# Editing a minibinder against a YlxR domain-containing protein

The target is a YlxR domain-containing protein from Cyanophyceae.

Target sequence: MTPPRQRTTQKHKMPPGTRRCLSCRTLAPREQFWRVVRLFPSHQVVLDQGMGRSAYLCPRRECLQQAQQKNRLGKVLKTPIPPEIYATLWARITIPDPVPDTHLPNAQSDPQYRESGGHG

Starting binder: PSRAFLRFVYEEVDLYYKTGYNPEDDVLRWAREVARQAGNPELLRAVERRDFRRMERLLKELLQ

Predicted complex (target, then binder):
Amino acid sequence: MTPPRQRTTQKHKMPPGTRRCLSCRTLAPREQFWRVVRLFPSHQVVLDQGMGRSAYLCPRRECLQQAQQKNRLGKVLKTPIPPEIYATLWARITIPDPVPDTHLPNAQSDPQYRESGGHG
Amino acid sequence: PSRAFLRFVYEEVDLYYKTGYNPEDDVLRWAREVARQAGNPELLRAVERRDFRRMERLLKELLQ
């Protein structure tokens, strides 16, 4: 027989091994997402591995942008998100590498970051 | 189980019970580990039944 008072499990149930993107709410196997972890017990925020409260994001620009703009990671993880976490995730999204492996890694302050190109 | 781990699992069970934020299977896995380390058959049964209210209560008692 089903439990007589299924108050919480029906409300939030997800299939085992399934995660939901923090931004678009797509359900998929956990392997399809980036994982952001607030480590137990330090509360350090790391990517991919570790034990702790976690949030999941599709590895897509739209989902990362929305999560960052609305501070969804910080709200869910209940901790400030270090900027290097976002920098690392943005680097994973096929953003052109602004610093080739030249001898001067920051040659001219002209990264490819601003490529509106402009006609004018 | 360490008090830090107990508190962590308690907080994650409580958060899941109230909001559903963390994935259920992670929360269940952590609570099962507490039950194993503490030798607590009541907590293990609550985990098997996905009874988060009882899990929260039992974890709170263990923290006391």

Every structure and outcome here is a computational prediction, judged at the binding interface rather than measured.

## The first helix and the loops

Trial 1 makes A4E/Y21L/E24P. Binder Ala4 rests on target Phe40, Tyr21 lies against target Val76, and Glu24 grazes target Met14. Do these edits reduce affinity?

Result: Yes, predicted affinity falls sharply, and no reliable pose emerges. Proline may disturb the start of the second helix, but the three effects cannot be separated.

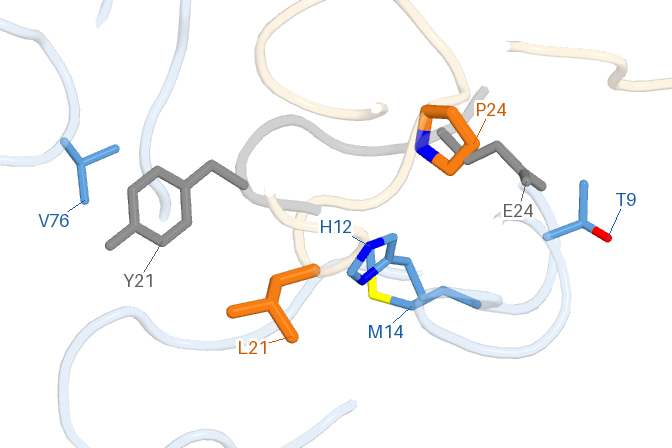
Y21L and E24P laid onto the earlier pose, with old side chains gray, new ones orange, and target His12, Met14 and Val76 blue. Each close-up shows one of several predicted models, with close polar atoms joined by dashes; the text counts only contacts that most of the models share.

Trial 2 makes K18N/T19F/R50H. Binder Lys18 and Thr19 brush target His12, while Arg50 sits near the like charge of target Lys13. If we can afford only improvements, does this variant qualify?

Result: It doesn't; predicted binding drops steeply, and the binder's placement is uncertain. Losing such marginal contacts does not explain the drop.

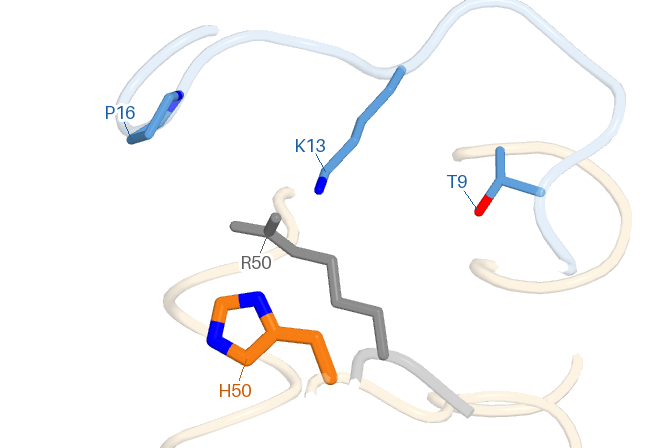
R50H with target Thr9, Lys13 and Pro16.

Trial 3 makes Y16V/P23S. Binder Tyr16 leans on target His12 and hydrogen-bonds to its backbone; Pro23 sits against target Arg19 and Tyr56. Briefly, what happens to binding?

Result: Predicted binding improves greatly, making this the current lead. Val16 only skims target His12, while Ser23 both touches and hydrogen-bonds to target Arg19. The pose shifts, and binder Tyr21 leaves target Val76. A hydroxyl plausibly suits the arginine, though either edit could drive the gain.

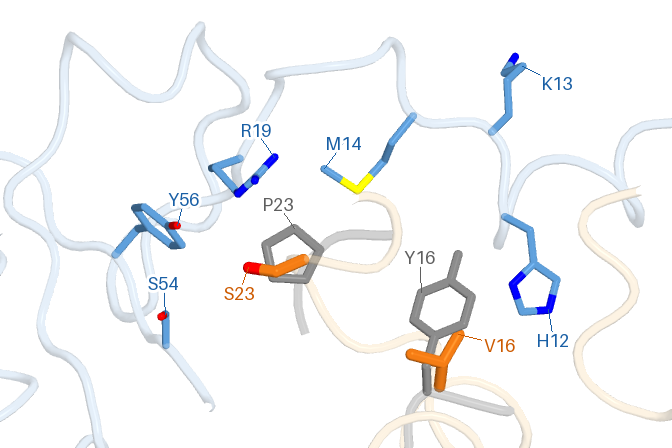
P23S and Y16V with target His12, Arg19 and Tyr56.

## Around target Phe40, Arg53 and Arg19

Trial 4 makes F8L/L15P in the first helix. Binder Phe8 lies against target Phe40 and Gly52, and Leu15 against target Arg53. Does this variant bind more tightly than the current lead?

Result: No; modelled binding is far weaker, with no dependable pose. Proline lacks the backbone hydrogen a helix uses for bonding, and leucine lacks a flat ring, so either could be responsible.

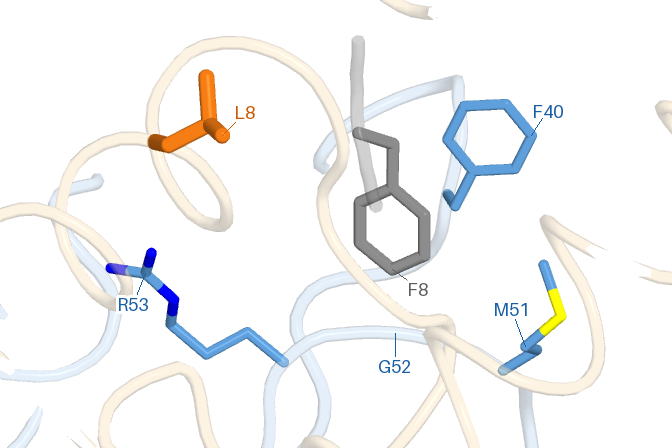
F8L laid onto the earlier pose, with target Phe40, Met51 and Gly52.

Trial 5 makes A4R/L15I. Binder Ala4 contacts target Phe40, and Leu15 contacts target Arg53. What is your verdict: help, hindrance or neither?

Result: A hindrance to predicted binding. Arg4 reaches target Pro41 as well as Phe40, but Ile15 nearly loses target Arg53. That looser fit may be the cost, as may adding positive charge against an arginine-rich target.

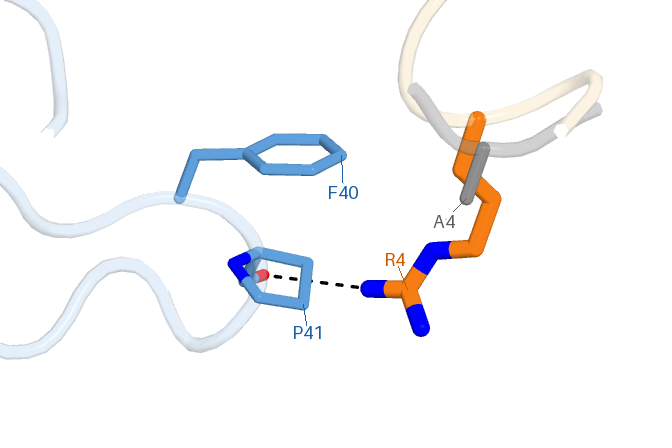
A4R with target Phe40 and Pro41.

Trial 6 makes F8W/Y21S/W30M. Binder Phe8 meets target Phe40 and Gly52, and Trp30 meets target Met51 and Gly52. Binder Tyr21 now rests on target Arg53 and hydrogen-bonds to the backbone of target Ser54. Does affinity suffer?

Result: Yes, computed affinity plunges, and no trustworthy pose is found. Resizing three aromatic side chains at once probably spoils the fit.

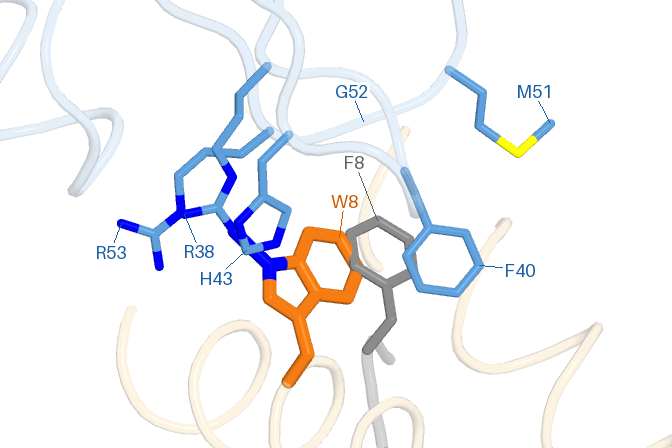
F8W with target Phe40, Met51 and Gly52.

Trial 7 makes L15I/N22S/D25R. Binder Leu15 touches target Arg53, and Asn22 touches target Arg20 and hydrogen-bonds to its backbone. Binder Asp25 forms a salt bridge with target Arg19 and hydrogen-bonds to the backbone of target Gly17. Does this set earn a place in our budget?

Result: It doesn't; predicted binding is much weaker, with the pose unresolved. D25R likely turns attraction into repulsion, although the other edits may contribute.

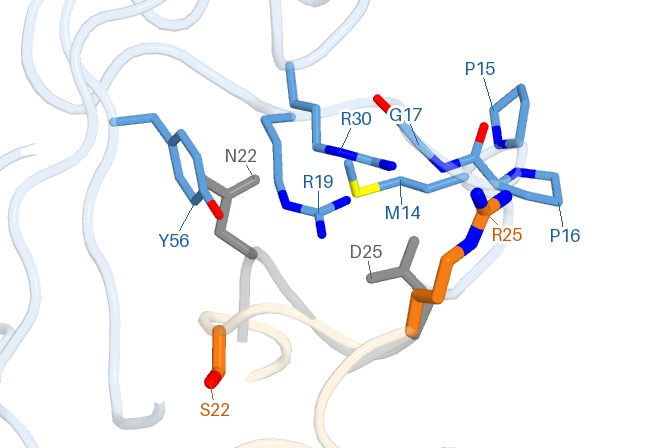
D25R and N22S laid onto the earlier pose, with target Gly17, Arg19 and Tyr56.

Trial 8 makes F8Y/E12F. Binder Phe8 sits on target Phe40 and Gly52, while Glu12 forms salt bridges with target Arg38 and Arg53. In short, what is the effect on binding?

Result: The pair badly impairs modelled binding and leaves no convincing pose. Phenylalanine cannot form salt bridges, and tyrosine's hydroxyl may also fit poorly.

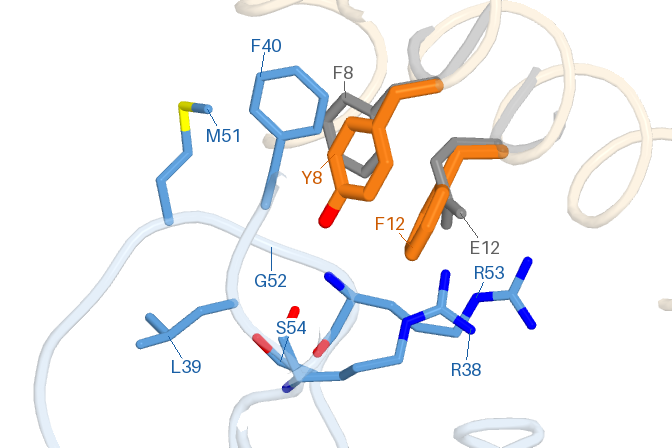
F8Y and E12F laid onto the earlier pose, with target Arg38, Phe40 and Arg53.

Trial 9 makes F5L/F8N/Y21I. Binder Phe5 and Phe8 share target Phe40, and Tyr21 engages target Arg53 and Ser54. Is binding tighter than in the current lead?

Result: No; it is predicted to be far weaker, and the binder cannot be placed reliably. Removing both rings beside target Phe40, one for a polar amide, plausibly dismantles a hydrophobic cluster.

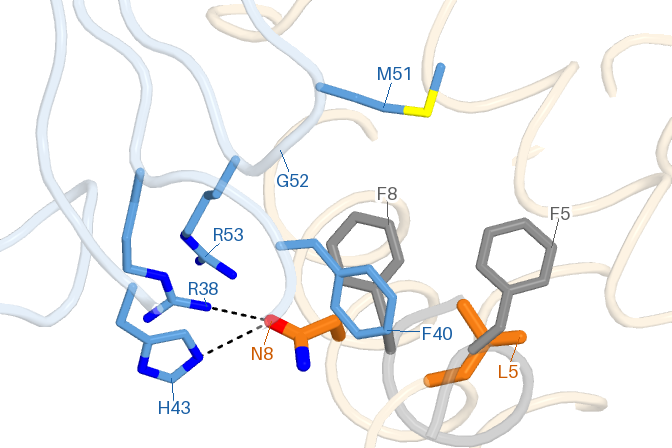
F8N and F5L with target Phe40, Met51 and Gly52.

Trial 10 makes F5W/Y21F/D25S. Binder Phe5 contacts target Phe40, Tyr21 contacts target Arg53 and Ser54, and Asp25 holds target Gly17 and Arg19. Would you call this a help, a hindrance or neither?

Result: A large predicted hindrance, again without a credible pose. As in trial 7, the charge of Asp25 is gone, a possible cause alongside the bulkier Trp5 and the missing tyrosine hydroxyl.

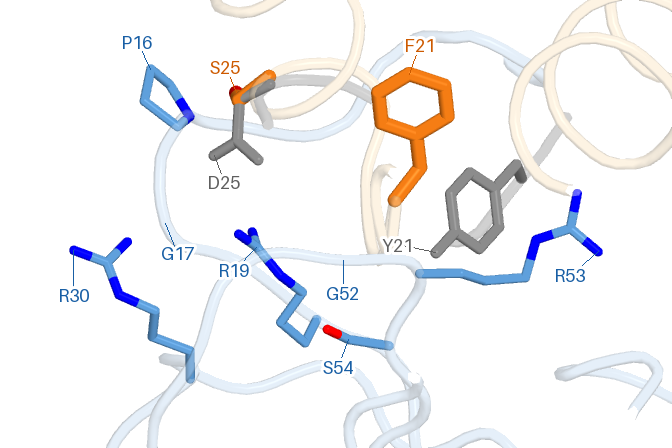
D25S and Y21F laid onto the earlier pose, with target Gly17, Arg19, Arg53 and Ser54.

## The connecting loop and its flanking helices

Trial 11 makes L15F/N22Q/R50E. Binder Leu15 lies on target Arg53, Asn22 hydrogen-bonds to the backbone of target Arg20, and Arg50 grazes target Pro16. Do these edits lower affinity?

Result: No, predicted affinity rises, and this becomes the current lead. Phe15 spans target Arg53 and Val76; Gln22 touches target Ser54 and hydrogen-bonds to the backbone of target Gly52; Glu50 has no lasting contact. In the shifted pose, binder Tyr21 meets target Leu22 and hydrogen-bonds to target Arg25, while binder Asp26 loses its salt bridge to target Arg19. The ring's broader reach may help, but no edit is isolated.

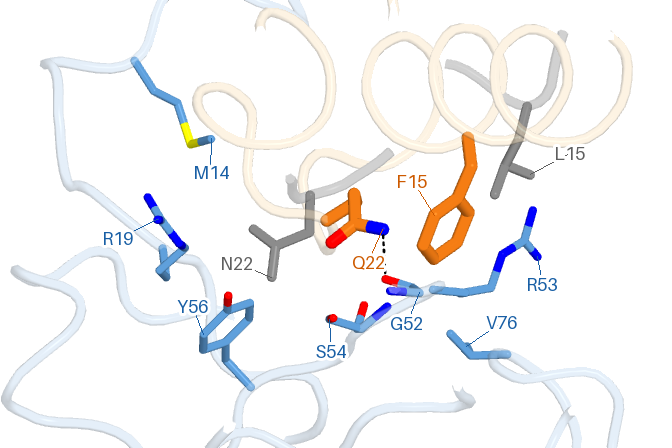
N22Q and L15F with target Gly52, Arg53, Ser54 and Val76.

Trial 12 makes Y21L/Q22G/D26E. Binder Tyr21 covers target Arg20, Cys21 and Leu22 and hydrogen-bonds to target Arg25. Binder Gln22 meets target Gly52 and Ser54, and Asp26 now pairs with target Arg35. On a budget reserved for improvements, does this qualify?

Result: It qualifies; computed binding goes up, and it becomes the current lead. Leu21 keeps target Arg20 and Leu22, Gly22 makes only glancing contacts, and Glu26 retains the salt bridge. As the pose shifts, the backbones of binder Thr19 and Gly20 hydrogen-bond to target Arg25 and Arg20, respectively, and binder Ser23 switches from target Arg19 to Tyr56.

Glycine's flexibility may let the loop settle against the target. Y21L also appears in trial 1, so companion edits and the surrounding pose seem to matter.

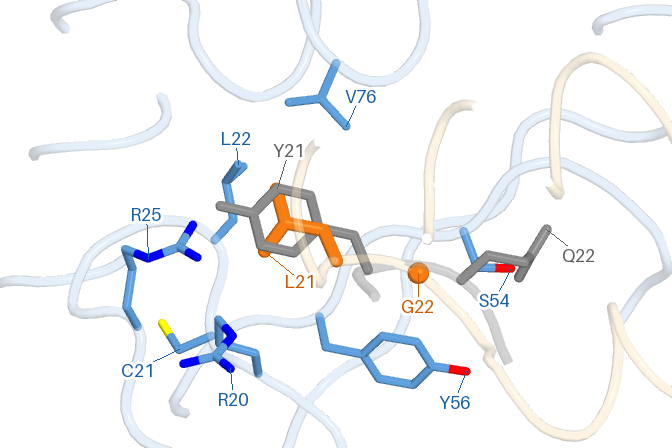
Y21L and Q22G with target Arg20, Leu22, Arg25 and Tyr56.

Trial 13 makes F5Y/E11D. Binder Phe5 touches target Phe40, and the backbone of binder Glu11 hydrogen-bonds to target Arg53. Briefly, what changes for binding?

Result: Essentially nothing in the prediction, so the current lead stays. Both contacts survive a pose shift, and binder Phe8 adds target Met51. The edits preserve a ring and a charge, which probably explains the tolerance.

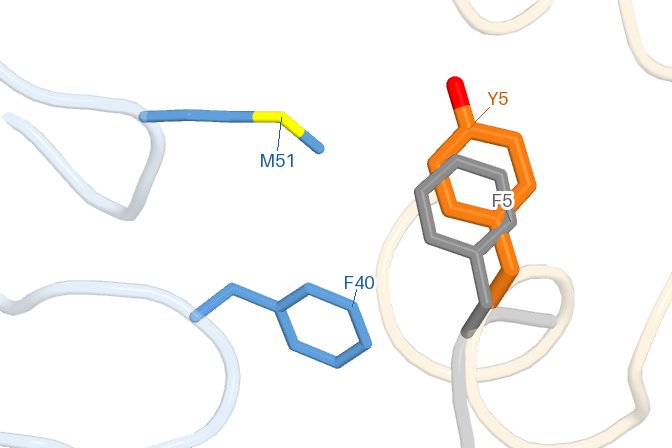
F5Y with target Phe40 and Met51.

Trial 14 makes F8Y/E12K/L21A. Binder Phe8 rests on target Phe40 and Gly52, Glu12 pairs with target Arg53, and Leu21 sits against target Arg20 and Leu22. Does the variant hold more tightly than the current lead?

Result: No; predicted binding is far weaker, with no reliable pose. Lys12 may repel target Arg53, and alanine offers little packing surface. As in trial 8, the effect of F8Y cannot be separated from losing Glu12.

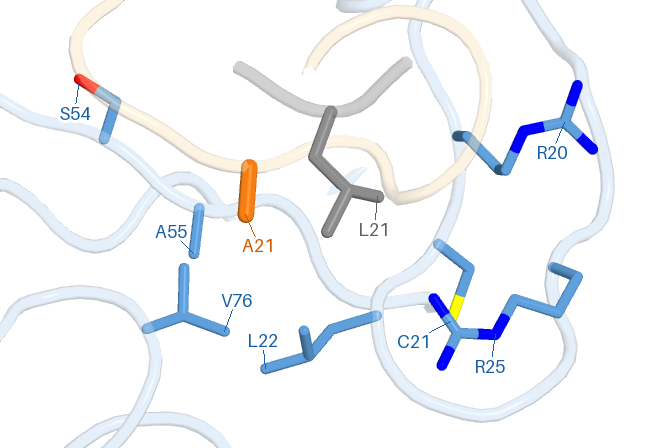
L21A with target Arg20, Cys21 and Leu22.

Trial 15 makes L21R/R53M. Binder Leu21 contacts target Arg20 and Leu22; the binder's own Arg53, in the fourth helix, has no stable target contact. Your verdict: help, hindrance or neither?

Result: A severe hindrance to modelled binding. Neither new residue engages the target steadily. The pose shifts and the hydrogen bonds gained in trial 12 vanish, though binder Phe5 reaches target Met51 and Ser23 returns to target Arg19. Arginine probably fits poorly at a hydrophobic spot bordered by positive charges.

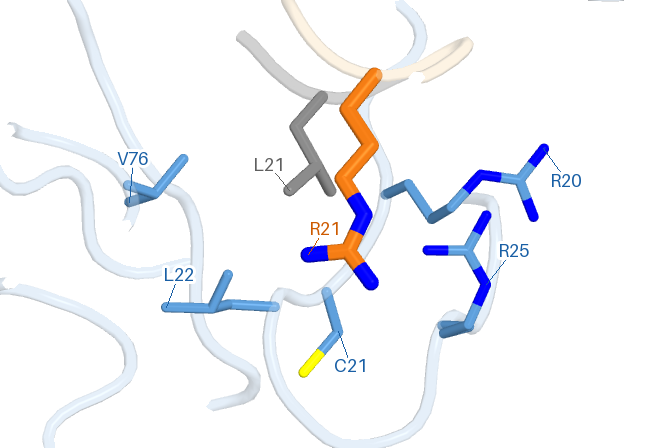
L21R with target Arg20, Leu22 and Arg25.

## Around target Tyr56 and Arg35

Trial 16 makes A4E/S23G/E56R. Binder Ala4 touches target Phe40, Ser23 hydrogen-bonds to target Tyr56, and Glu56 has no regular target partner. Is affinity reduced?

Result: No, predicted affinity seems steady, and the current lead stays. Glu4 still touches target Phe40, Gly23 merely brushes target Arg19, and binder Phe8 gains target Met51. The serine's hydrogen bond appears dispensable here.

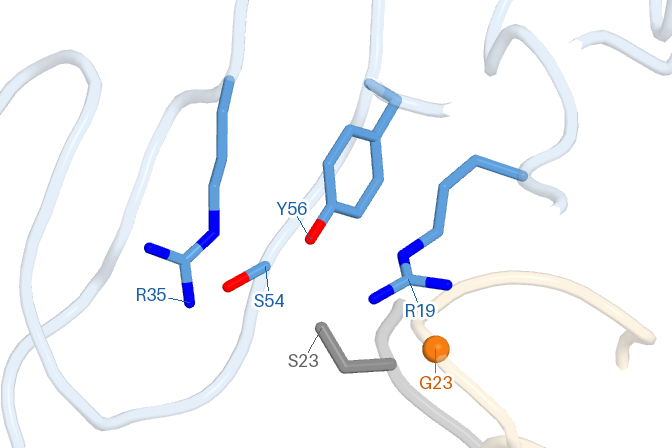
S23G with target Arg19, Arg35 and Tyr56.

Trial 17 makes F15Y/E26D/N40D. Binder Phe15 lies across target Arg53 and Val76, Glu26 pairs with target Arg35, and Asn40 makes no persistent target contact. Is this an improvement worth paying for?

Result: It isn't; computed binding is flat. Tyr15 keeps both contacts and adds a hydrogen bond to the backbone of target Ser54. Asp26 pairs with target Arg19 instead, and Asp40 remains unengaged. Either ring and either acid seem to serve.

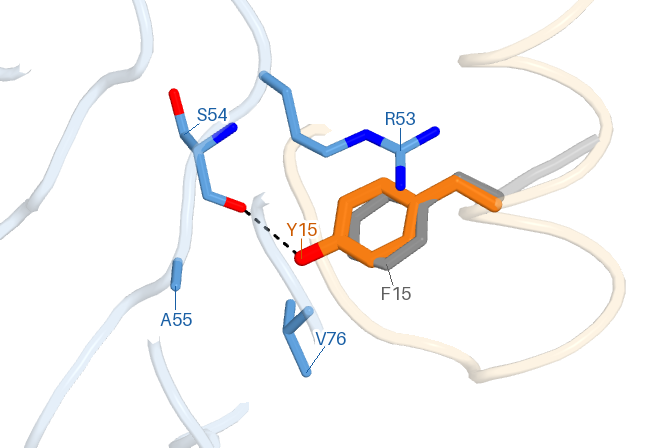
F15Y with target Arg53, Ser54 and Val76.

Trial 18 makes E11M/E26G/R53E. Binder Glu11 hydrogen-bonds through its backbone to target Arg53, Glu26 pairs with target Arg35, and binder Arg53 has no steady target partner. How does binding fare?

Result: Predicted binding is greatly impaired. Met11 keeps the backbone bond, but Gly26 and Glu53 make no lasting contact, and a pose shift moves binder Ser23 from target Tyr56 to Arg19. The lost salt bridge is a likely cause, and glycine may also loosen the second helix.

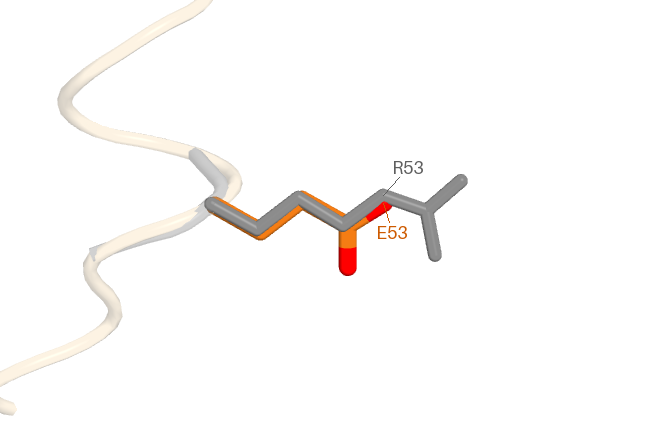
Binder edit R53E, with the old binder laid onto the new pose and no target residue near enough to draw.

## What the target wants

The best design comes from trial 12 and carries L15F/Y16V/Y21L/N22G/P23S/D26E/R50E. It is predicted to bind far better than the start, with a confidently modelled interface.

Final binder: PSRAFLRFVYEEVDFVYKTGLGSEDEVLRWAREVARQAGNPELLRAVEREDFRRMERLLKELLQ

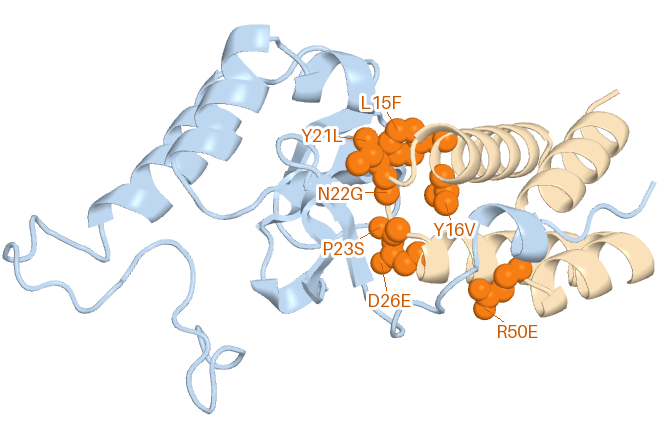
The final complex, with the target pale blue, the binder pale orange, and side chains that differ from the start as orange spheres.

The predictions favor hydrophobic anchors surrounded by acids. Binder Phe5 and Phe8 meet target Phe40, Trp30 covers target Met51 and Gly52, and a ring at position 15 spans target Arg53 and Val76. Tyrosine seems acceptable at positions 5 and 15. Binder Glu12, Asp25 and an acid at 26 pair with the target's arginines.

In the connecting loop, the predictions favor Leu21 against target Arg20 and Leu22, together with Gly22, an arrangement in which the nearby backbone hydrogen-bonds to the target. Position 23 accepts serine or glycine.

They disfavor arginine at binder position 21, removing the acids at 12, 25 or 26, introducing proline into the interface helices, and replacing Phe8. Since every trial combines edits, each of these preferences remains an inference.